# Designing a minibinder against a clostridial DUF1667 protein

A methionine stands on a strand of the target, a DUF1667 domain-containing protein from Clostridia, offering a flexible, nonpolar side chain for a binder to close around. A 68-residue minibinder was modelled against the surface that includes it. All structures were computer models, and every effect on binding was predicted from them rather than measured.

Target: MELICILCPRGCHLQAELRDGQVVVSGNSCPRGERYGQEELTHPVRTVTSSVYVANGKGKMLSVKTNRPVAKESIPMVLEALADLQVAAPIRVGDVILGDVAGTGADIVATRNVPIV

Starting design: GPLDFFYKFESFEEGKDFFNYKLPTYKRLLKYYKSKEELKKDIREELEEDFSKEEAEYLADFFYKELQ

In silico complex, binder last:
């Protein structure tokens, strides 16, 4: 597995492999790059970010995220569940937009305020 | 390019997910806008919450060019 470390401006090009149940990382310039490569290879979950349409809001776009990580394999279904979702202003940060999205146990929550227009 | 902004994310996959999932989202949102320019404006304003004004403008231009 090839990665680019994003923990600093150096952008080290890493190699991460699973050998006998252990993660081996090379190409890092510091211990944080090694840990970064280890975590990326073994983390099967993601926090999903997206946007949905807002009716009657000052803006038309609301950024949202899952309130907990979801299985990587679930991401396409999460995005499909959001595809035509519309919400009405007002919206406040932390509002649950869609509960138990795609059966993942995670909720979609707002990440910005959208006042009514 | 977009990889120049990966330092803003906690992980490579998070940065990759940001770009890969935002583009289809913006394509679907286009139907609510009168023009690609109006959508670009909202994209820029949303990105300014997490990026500098200059970075947000660059990223908005990137997404705008991909709206076909």
């Amino acid at each position: 597995m090839e990665l680019i470390c994003i923990l600093c401006p150096r952008g080290c090009h890493l190699q991460a492999e699973l050998r006998d149940g252990q993660v081996v990382v090379s190409g890092n310039s510091c211990p944080r790059g090694e840990r970064y490569g280890q975590e990326e290879l073994t983390h099967p979950v993601r926090t999903v970010t997206s946007s949905v349409y807002v009716a009657n809001g000052k803006g038309k776009m609301l950024s949202v995220k899952t309130n907990r990580p979801v299985a990587k394999e679930s991401i396409p279904m999460v995005l499909e569940a959001l595809a035509d979702l519309q919400v009405a202003a007002p919206i406040r940060v932390g509002d649950v937009i869609l509960g138990d999205v795609a059966g993942t146990g995670a909720d979609i929550v707002a990440t910005r305020n959208v006042p009514i227009v | 390019g977009p990889l120049d902004f990966f330092y803003k994310f906690e992980s490579f996959e998070e940065g990759k997910d940001f770009f890969n999932y935002k583009l289809p989202t913006y394509k679907r949102l286009l139907k609510y806008y009168k023009s690609k320019e109006e959508l670009k404006k909202d994209i820029r304003e949303e990105l300014e919450e997490d990026f500098s004004k200059e970075e947000a403008e660059y990223l908005a231009d990137f997404f705008y060019k991909e709206l076909q």

That methionine, M61, met binder Y26 and L29 from helix 2 and E46 from helix 3. Helix 2 also ran past target S50, S51, I75 and L79, and formed salt bridges with R46 and D84. Each candidate changed the working design, the best binder so far, and was compared with it.

## F12M and I43V

Predicted affinity held steady with F12M in helix 2 and I43V in helix 3. Binder F12 had only grazed target I6, and methionine found no lasting contact. Valine brushed target M61 as isoleucine had. Both positions seemed peripheral, and neither change was kept.

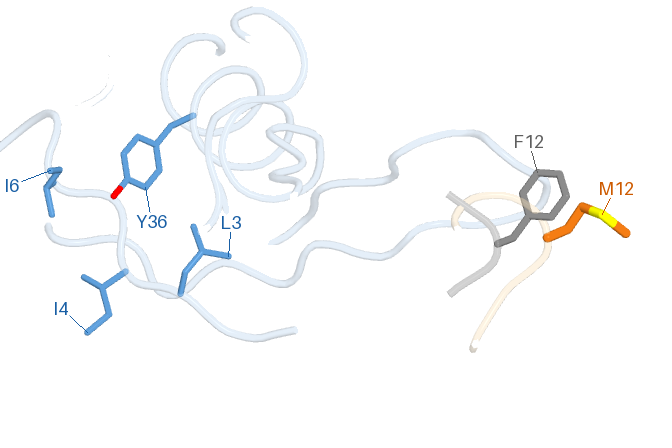
F12M near target L3, I4, I6 and Y36, with the old side chain gray, the new one orange and target residues blue. In every panel, a dashed line is a polar contact in that particular model; the discussion ignores those that don't recur across predictions.

## F6N and R28N

Combining F6N in helix 1 with R28N in helix 2 left predicted affinity about level. Position 6 lost a faint touch on target I6. The shorter N28 gave up arginine's hydrogen bond to the target A83 backbone and hardly reached that residue, suggesting the bond was dispensable. The starting design stayed.

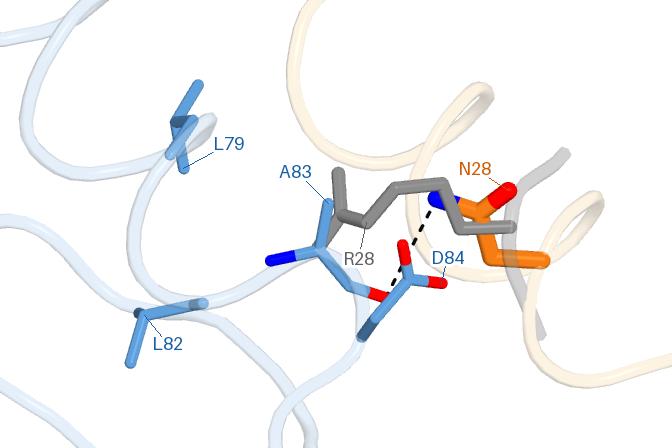
R28N beside target L79, L82, A83 and D84.

## F6M and Y26R

With F6M and Y26R, predicted affinity fell. The binder could not be placed reliably, so its new contacts were unknown. Y26 in helix 2 had rested against target M61, and a charged arginine may suit that nonpolar partner poorly, though F6M could have contributed. Both were discarded.

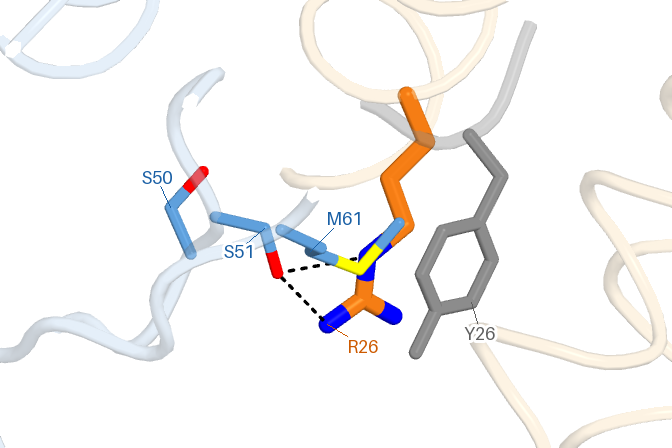
Y26R near target S50, S51 and M61.

## E10D and E46D

Shortening two glutamates, E10D in the loop before helix 2 and E46D in helix 3, barely moved predicted affinity. The pose shifted, and position 10 lost its light contacts with target I6, L7 and Y36. Binder D46 no longer reached target S63 but still hydrogen-bonded to S51 and lay against M61, so either acid seemed adequate. The pair was not adopted.

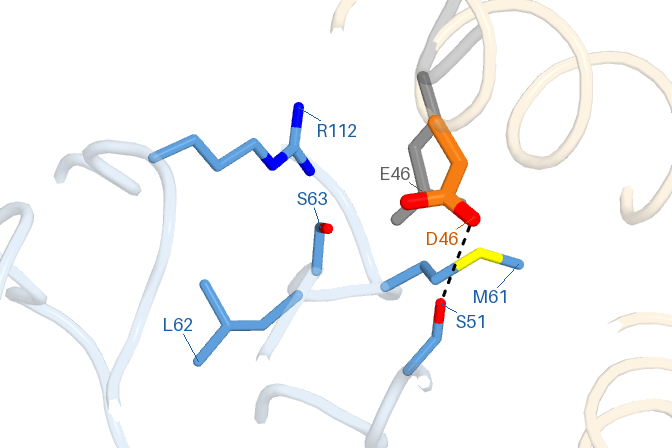
E46D among target S51, M61, S63 and R112.

## F18Q and R28N

Predicted affinity rose when F18Q accompanied R28N in helix 2. Binder F18 had merely skimmed target T49, whereas glutamine hydrogen-bonded to its side chain and to the backbone of T47 and T49. An amide suits such exposed polar groups. N28 rested on target A83 without arginine's hydrogen bond.

The pose shifted too: binder D17 gained a salt bridge with target K72, while binder K22 lost its bond to S51. R28N's earlier neutral showing pointed toward glutamine as the cause, without isolating it. This became the working design.

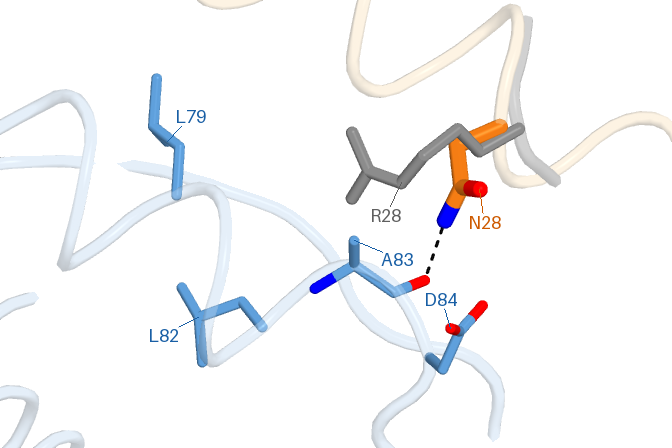
R28N alongside target L79, L82, A83 and D84.

## E10P and P24E

The changes E10P and P24E raised predicted affinity, and both were carried forward. Neither old residue had held a steady contact. In the loop, P10 lay against target I6 and made a backbone hydrogen bond with I4, while neighbouring S11 settled on target L3. In helix 2, E24 reached target L79, although Q18 lost its bond to the T49 side chain. Proline restricts a loop but strains a helix, so either change might have helped.

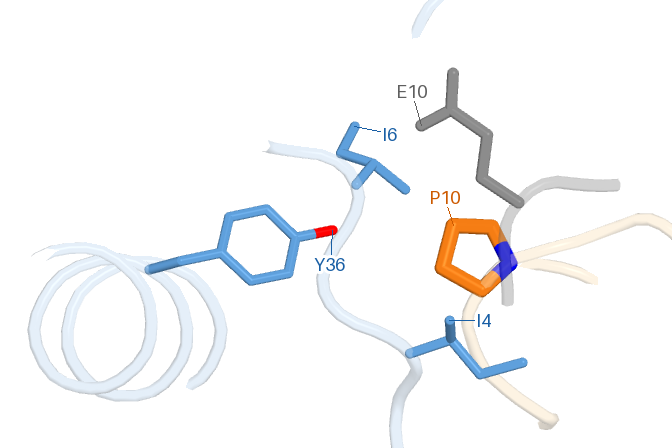
E10P near target I4, I6 and Y36, with the old binder laid onto the new pose.

## E13D and T25Q

Predicted affinity fell with E13D and T25Q, both in helix 2. Aspartate lost the contact that E13 had made with target M1. Binder T25 had fitted against target S50 and S51, hydrogen-bonding to S50, but the longer glutamine only brushed them. The site may favor a compact hydroxyl, though both losses could have mattered. The pair was dropped.

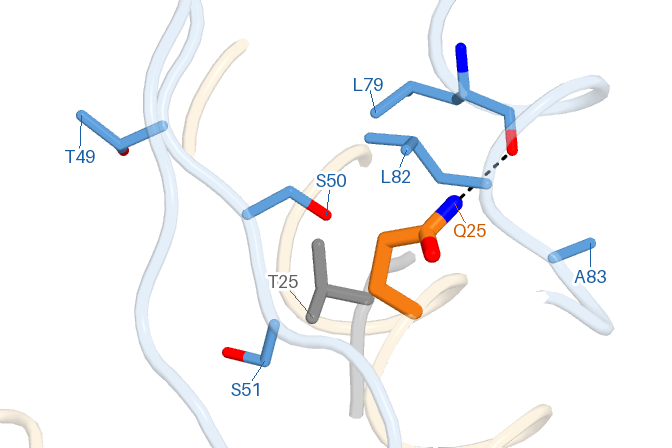
T25Q facing target S50, S51, L79 and A83.

## P10K and E13N

P10K and E13N made little difference to predicted affinity and were set aside. Lysine still met target I6 but lacked the backbone bond to I4, and asparagine only grazed target M1, E2 and R46. Binder Q18 regained its bond to target T49, perhaps compensating. Neither P10 nor E13 appeared indispensable.

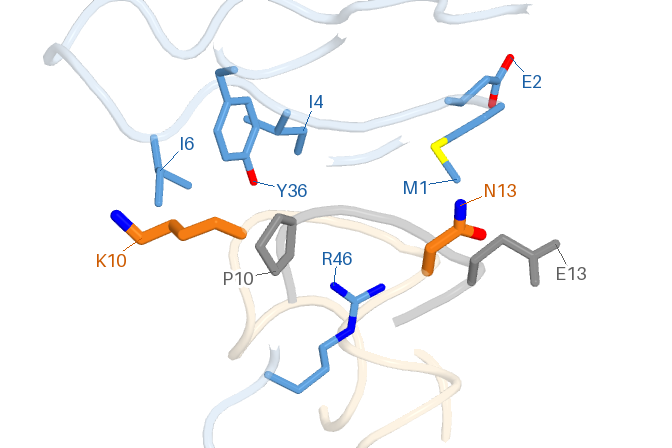
P10K and E13N near target M1, I4, I6 and R46.

## E13R and E46H

Introducing E13R and E46H lowered predicted affinity. Arginine left target M1 and barely reached I6. In helix 3, histidine exchanged glutamate's bond to target S51 for bonds to R112 and the M61 backbone. Meanwhile, binder P10 and S11 lost their packing on target I6 and L3. The new bonds apparently did not repay these losses, and the working design stood.

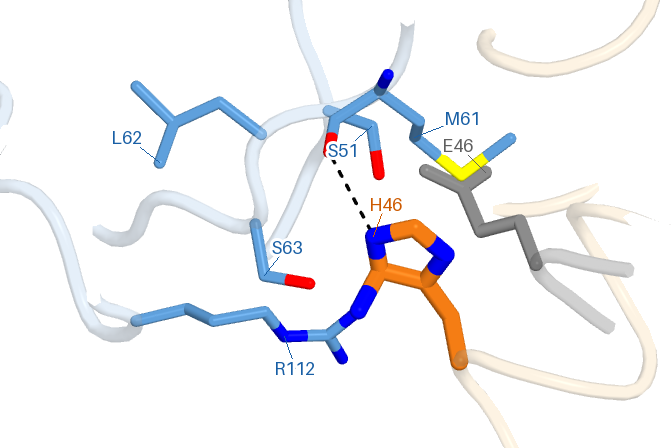
E46H among target S51, M61, S63 and R112.

## Y21I and E49N

A rise in predicted affinity followed Y21I and E49N, and both were kept. In helix 2, tyrosine had touched target R46, I75 and L79. Isoleucine retained the latter pair and traded R46 for V48, giving a branched aliphatic side chain wholly nonpolar partners. That fit was a plausible explanation. Position 49 in helix 3 had no steady contact either way, but an effect of removing its charge could not be excluded.

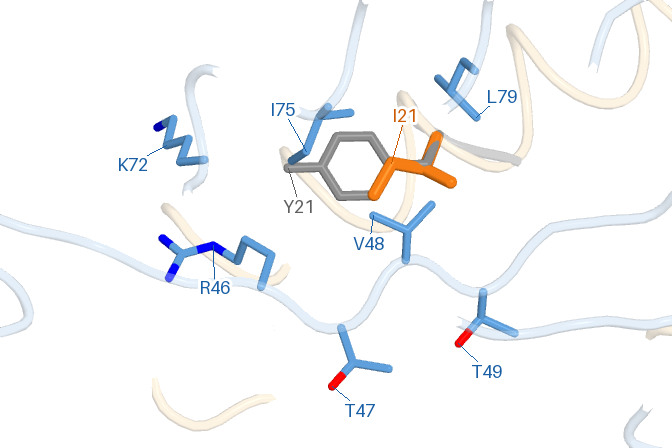
Y21I facing target R46, V48, I75 and L79.

## T25S and K36P

Predicted affinity was essentially unchanged by T25S and K36P. Serine lost threonine's packing on target S51 but preserved the hydrogen bond to S50, consistent with the hydroxyl mattering more than the methyl. Position 36 in helix 3 made no lasting contact as either residue. Neither change was retained.

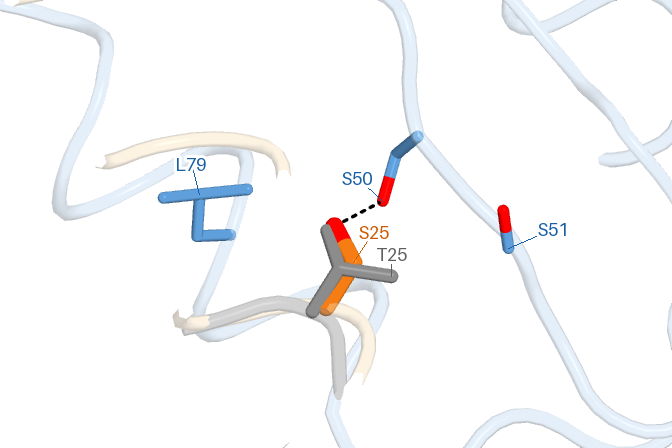
T25S beside target S50, S51 and L79.

## Y32W and L39M

For Y32W and L39M, predicted affinity stayed about the same. At the end of helix 2, tryptophan covered target Y53 and Q86 as tyrosine had, with a backbone bond to K60 replacing a bond to the D84 backbone. Either aromatic seemed to serve. In helix 3, methionine only skimmed target M61, like leucine before it. The working design was left alone.

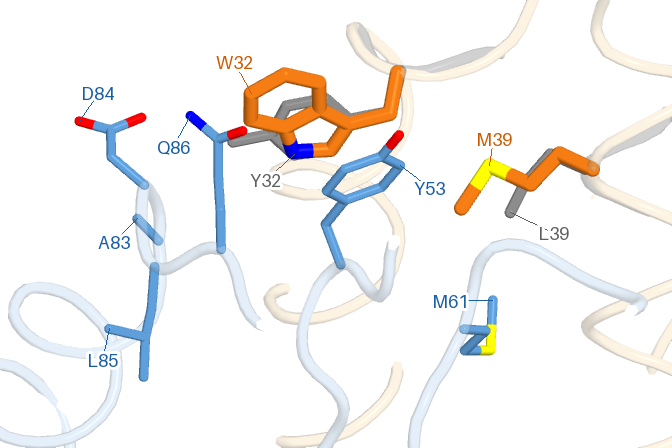
Y32W and L39M near target Y53, M61, D84 and Q86.

## E24L and L39F

Together, E24L and L39F lifted predicted affinity and entered the working design. Leucine kept position 24 against target L79, replacing a charged side chain with a better chemical match. Phenylalanine packed against target M61, which leucine and methionine had scarcely reached, and aromatic rings pair well with methionine sulfur. Binder Y33 also joined M61 as binder E46 left it. Either change, or both, could account for the gain.

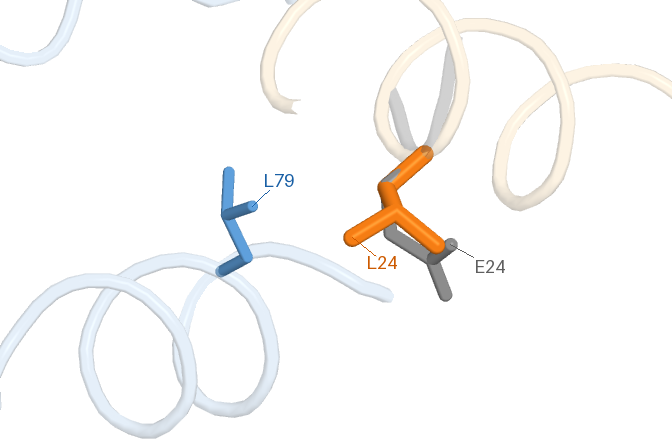
E24L against target L79.

## D17P and I21F

Predicted affinity fell sharply with D17P and I21F in helix 2, and both were rejected. Proline erased binder D17's salt bridges to target R46 and K72 and may have distorted the helix. Phenylalanine kept target I75 and L79 but missed V48. The pose shifted, and binder P10 came away from target I4 and I6. Since tyrosine had previously been workable at position 21, proline was the likelier cause.

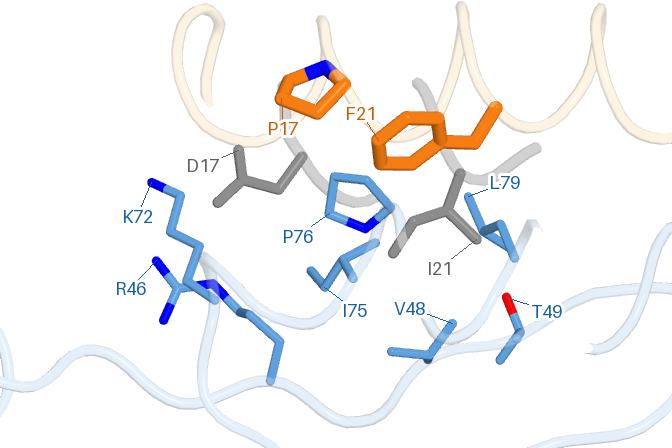
D17P and I21F near target R46, V48, K72, I75 and L79.

## Y32V and D42S

The pairing of Y32V and D42S brought a large fall in predicted affinity. Valine still touched target Y53 but lost Q86 and the backbone bond to K60, probably being too small to span this surface. In helix 3, serine stayed on target M61 but bonded to the G59 backbone instead of K60's. Binder Y33 and E38 also lost K60, including E38's salt bridge, so the damage may have come from releasing that lysine. Neither change was kept.

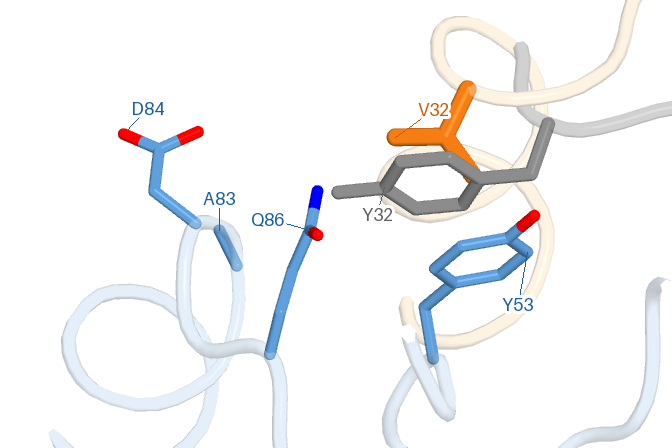
Y32V near target Y53, A83, D84 and Q86.

## E14R and T25I

With E14R and T25I in helix 2, predicted affinity fell steeply. Binder E14 had lain against target R46. Arginine put a like charge there, and binder D17's salt bridge to R46 disappeared. Isoleucine still packed on target S50 and S51 but had no hydroxyl for bonding to S50. Repulsion and the missing bond were both credible causes, and the pair was discarded.

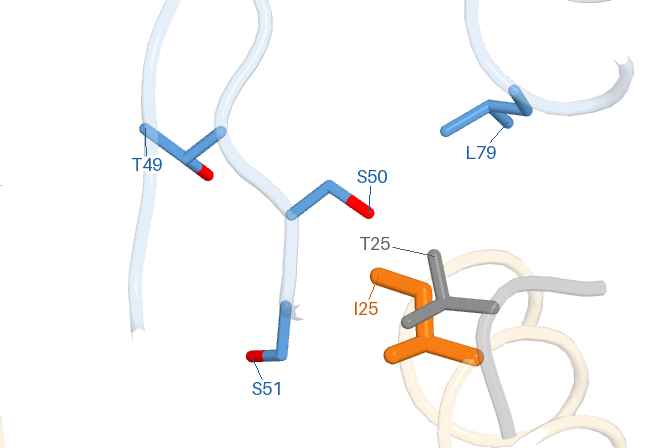
T25I facing target T49, S50, S51 and L79.

## The resulting design

The best design came from the E24L and L39F candidate and differed from the start by E10P, F18Q, Y21I, P24L, R28N, L39F and E49N. Its predicted affinity was far higher than the starting design's, and its interface was modelled with confidence.

Final design: GPLDFFYKFPSFEEGKDQFNIKLLTYKNLLKYYKSKEEFKKDIREELENDFSKEEAEYLADFFYKELQ

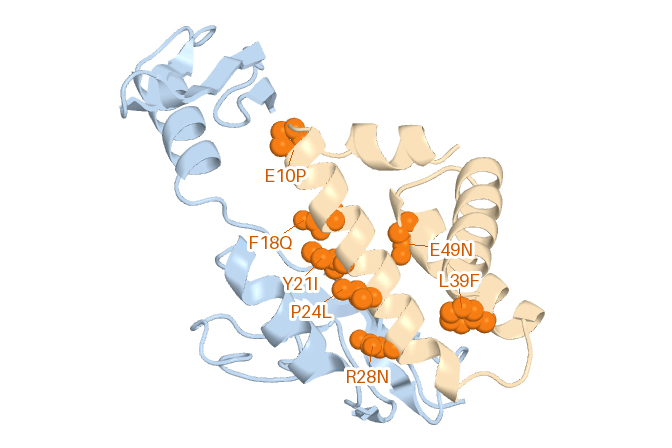
The whole final complex, with the target pale blue, the binder pale orange and side chains that differ from the start as orange spheres.

## What this target wants

Because changes came in pairs, preferences at single positions remained inferences. The predictions favored nonpolar cover for target M61, supplied by binder Y26, L29, Y33 and F39, and aliphatic side chains at binder positions 21 and 24 for the patch formed by target V48, I75 and L79. A large aromatic at binder position 32 suited target Y53 and Q86.

Among polar contacts, they favored a small hydroxyl at binder position 25 for target S50 and an amide at 18 for the T47 backbone. Acids were preferred at binder 14 and 17 near target R46 and K72, at 38 and 42 near K60, and at 46 for S51. Binder P10 fitted target I4 and I6, although lysine was tolerated.

The predictions argued against positive charge near target R46, arginine at binder position 26, proline at 17, a small residue at 32, and loss of the hydroxyl at 25.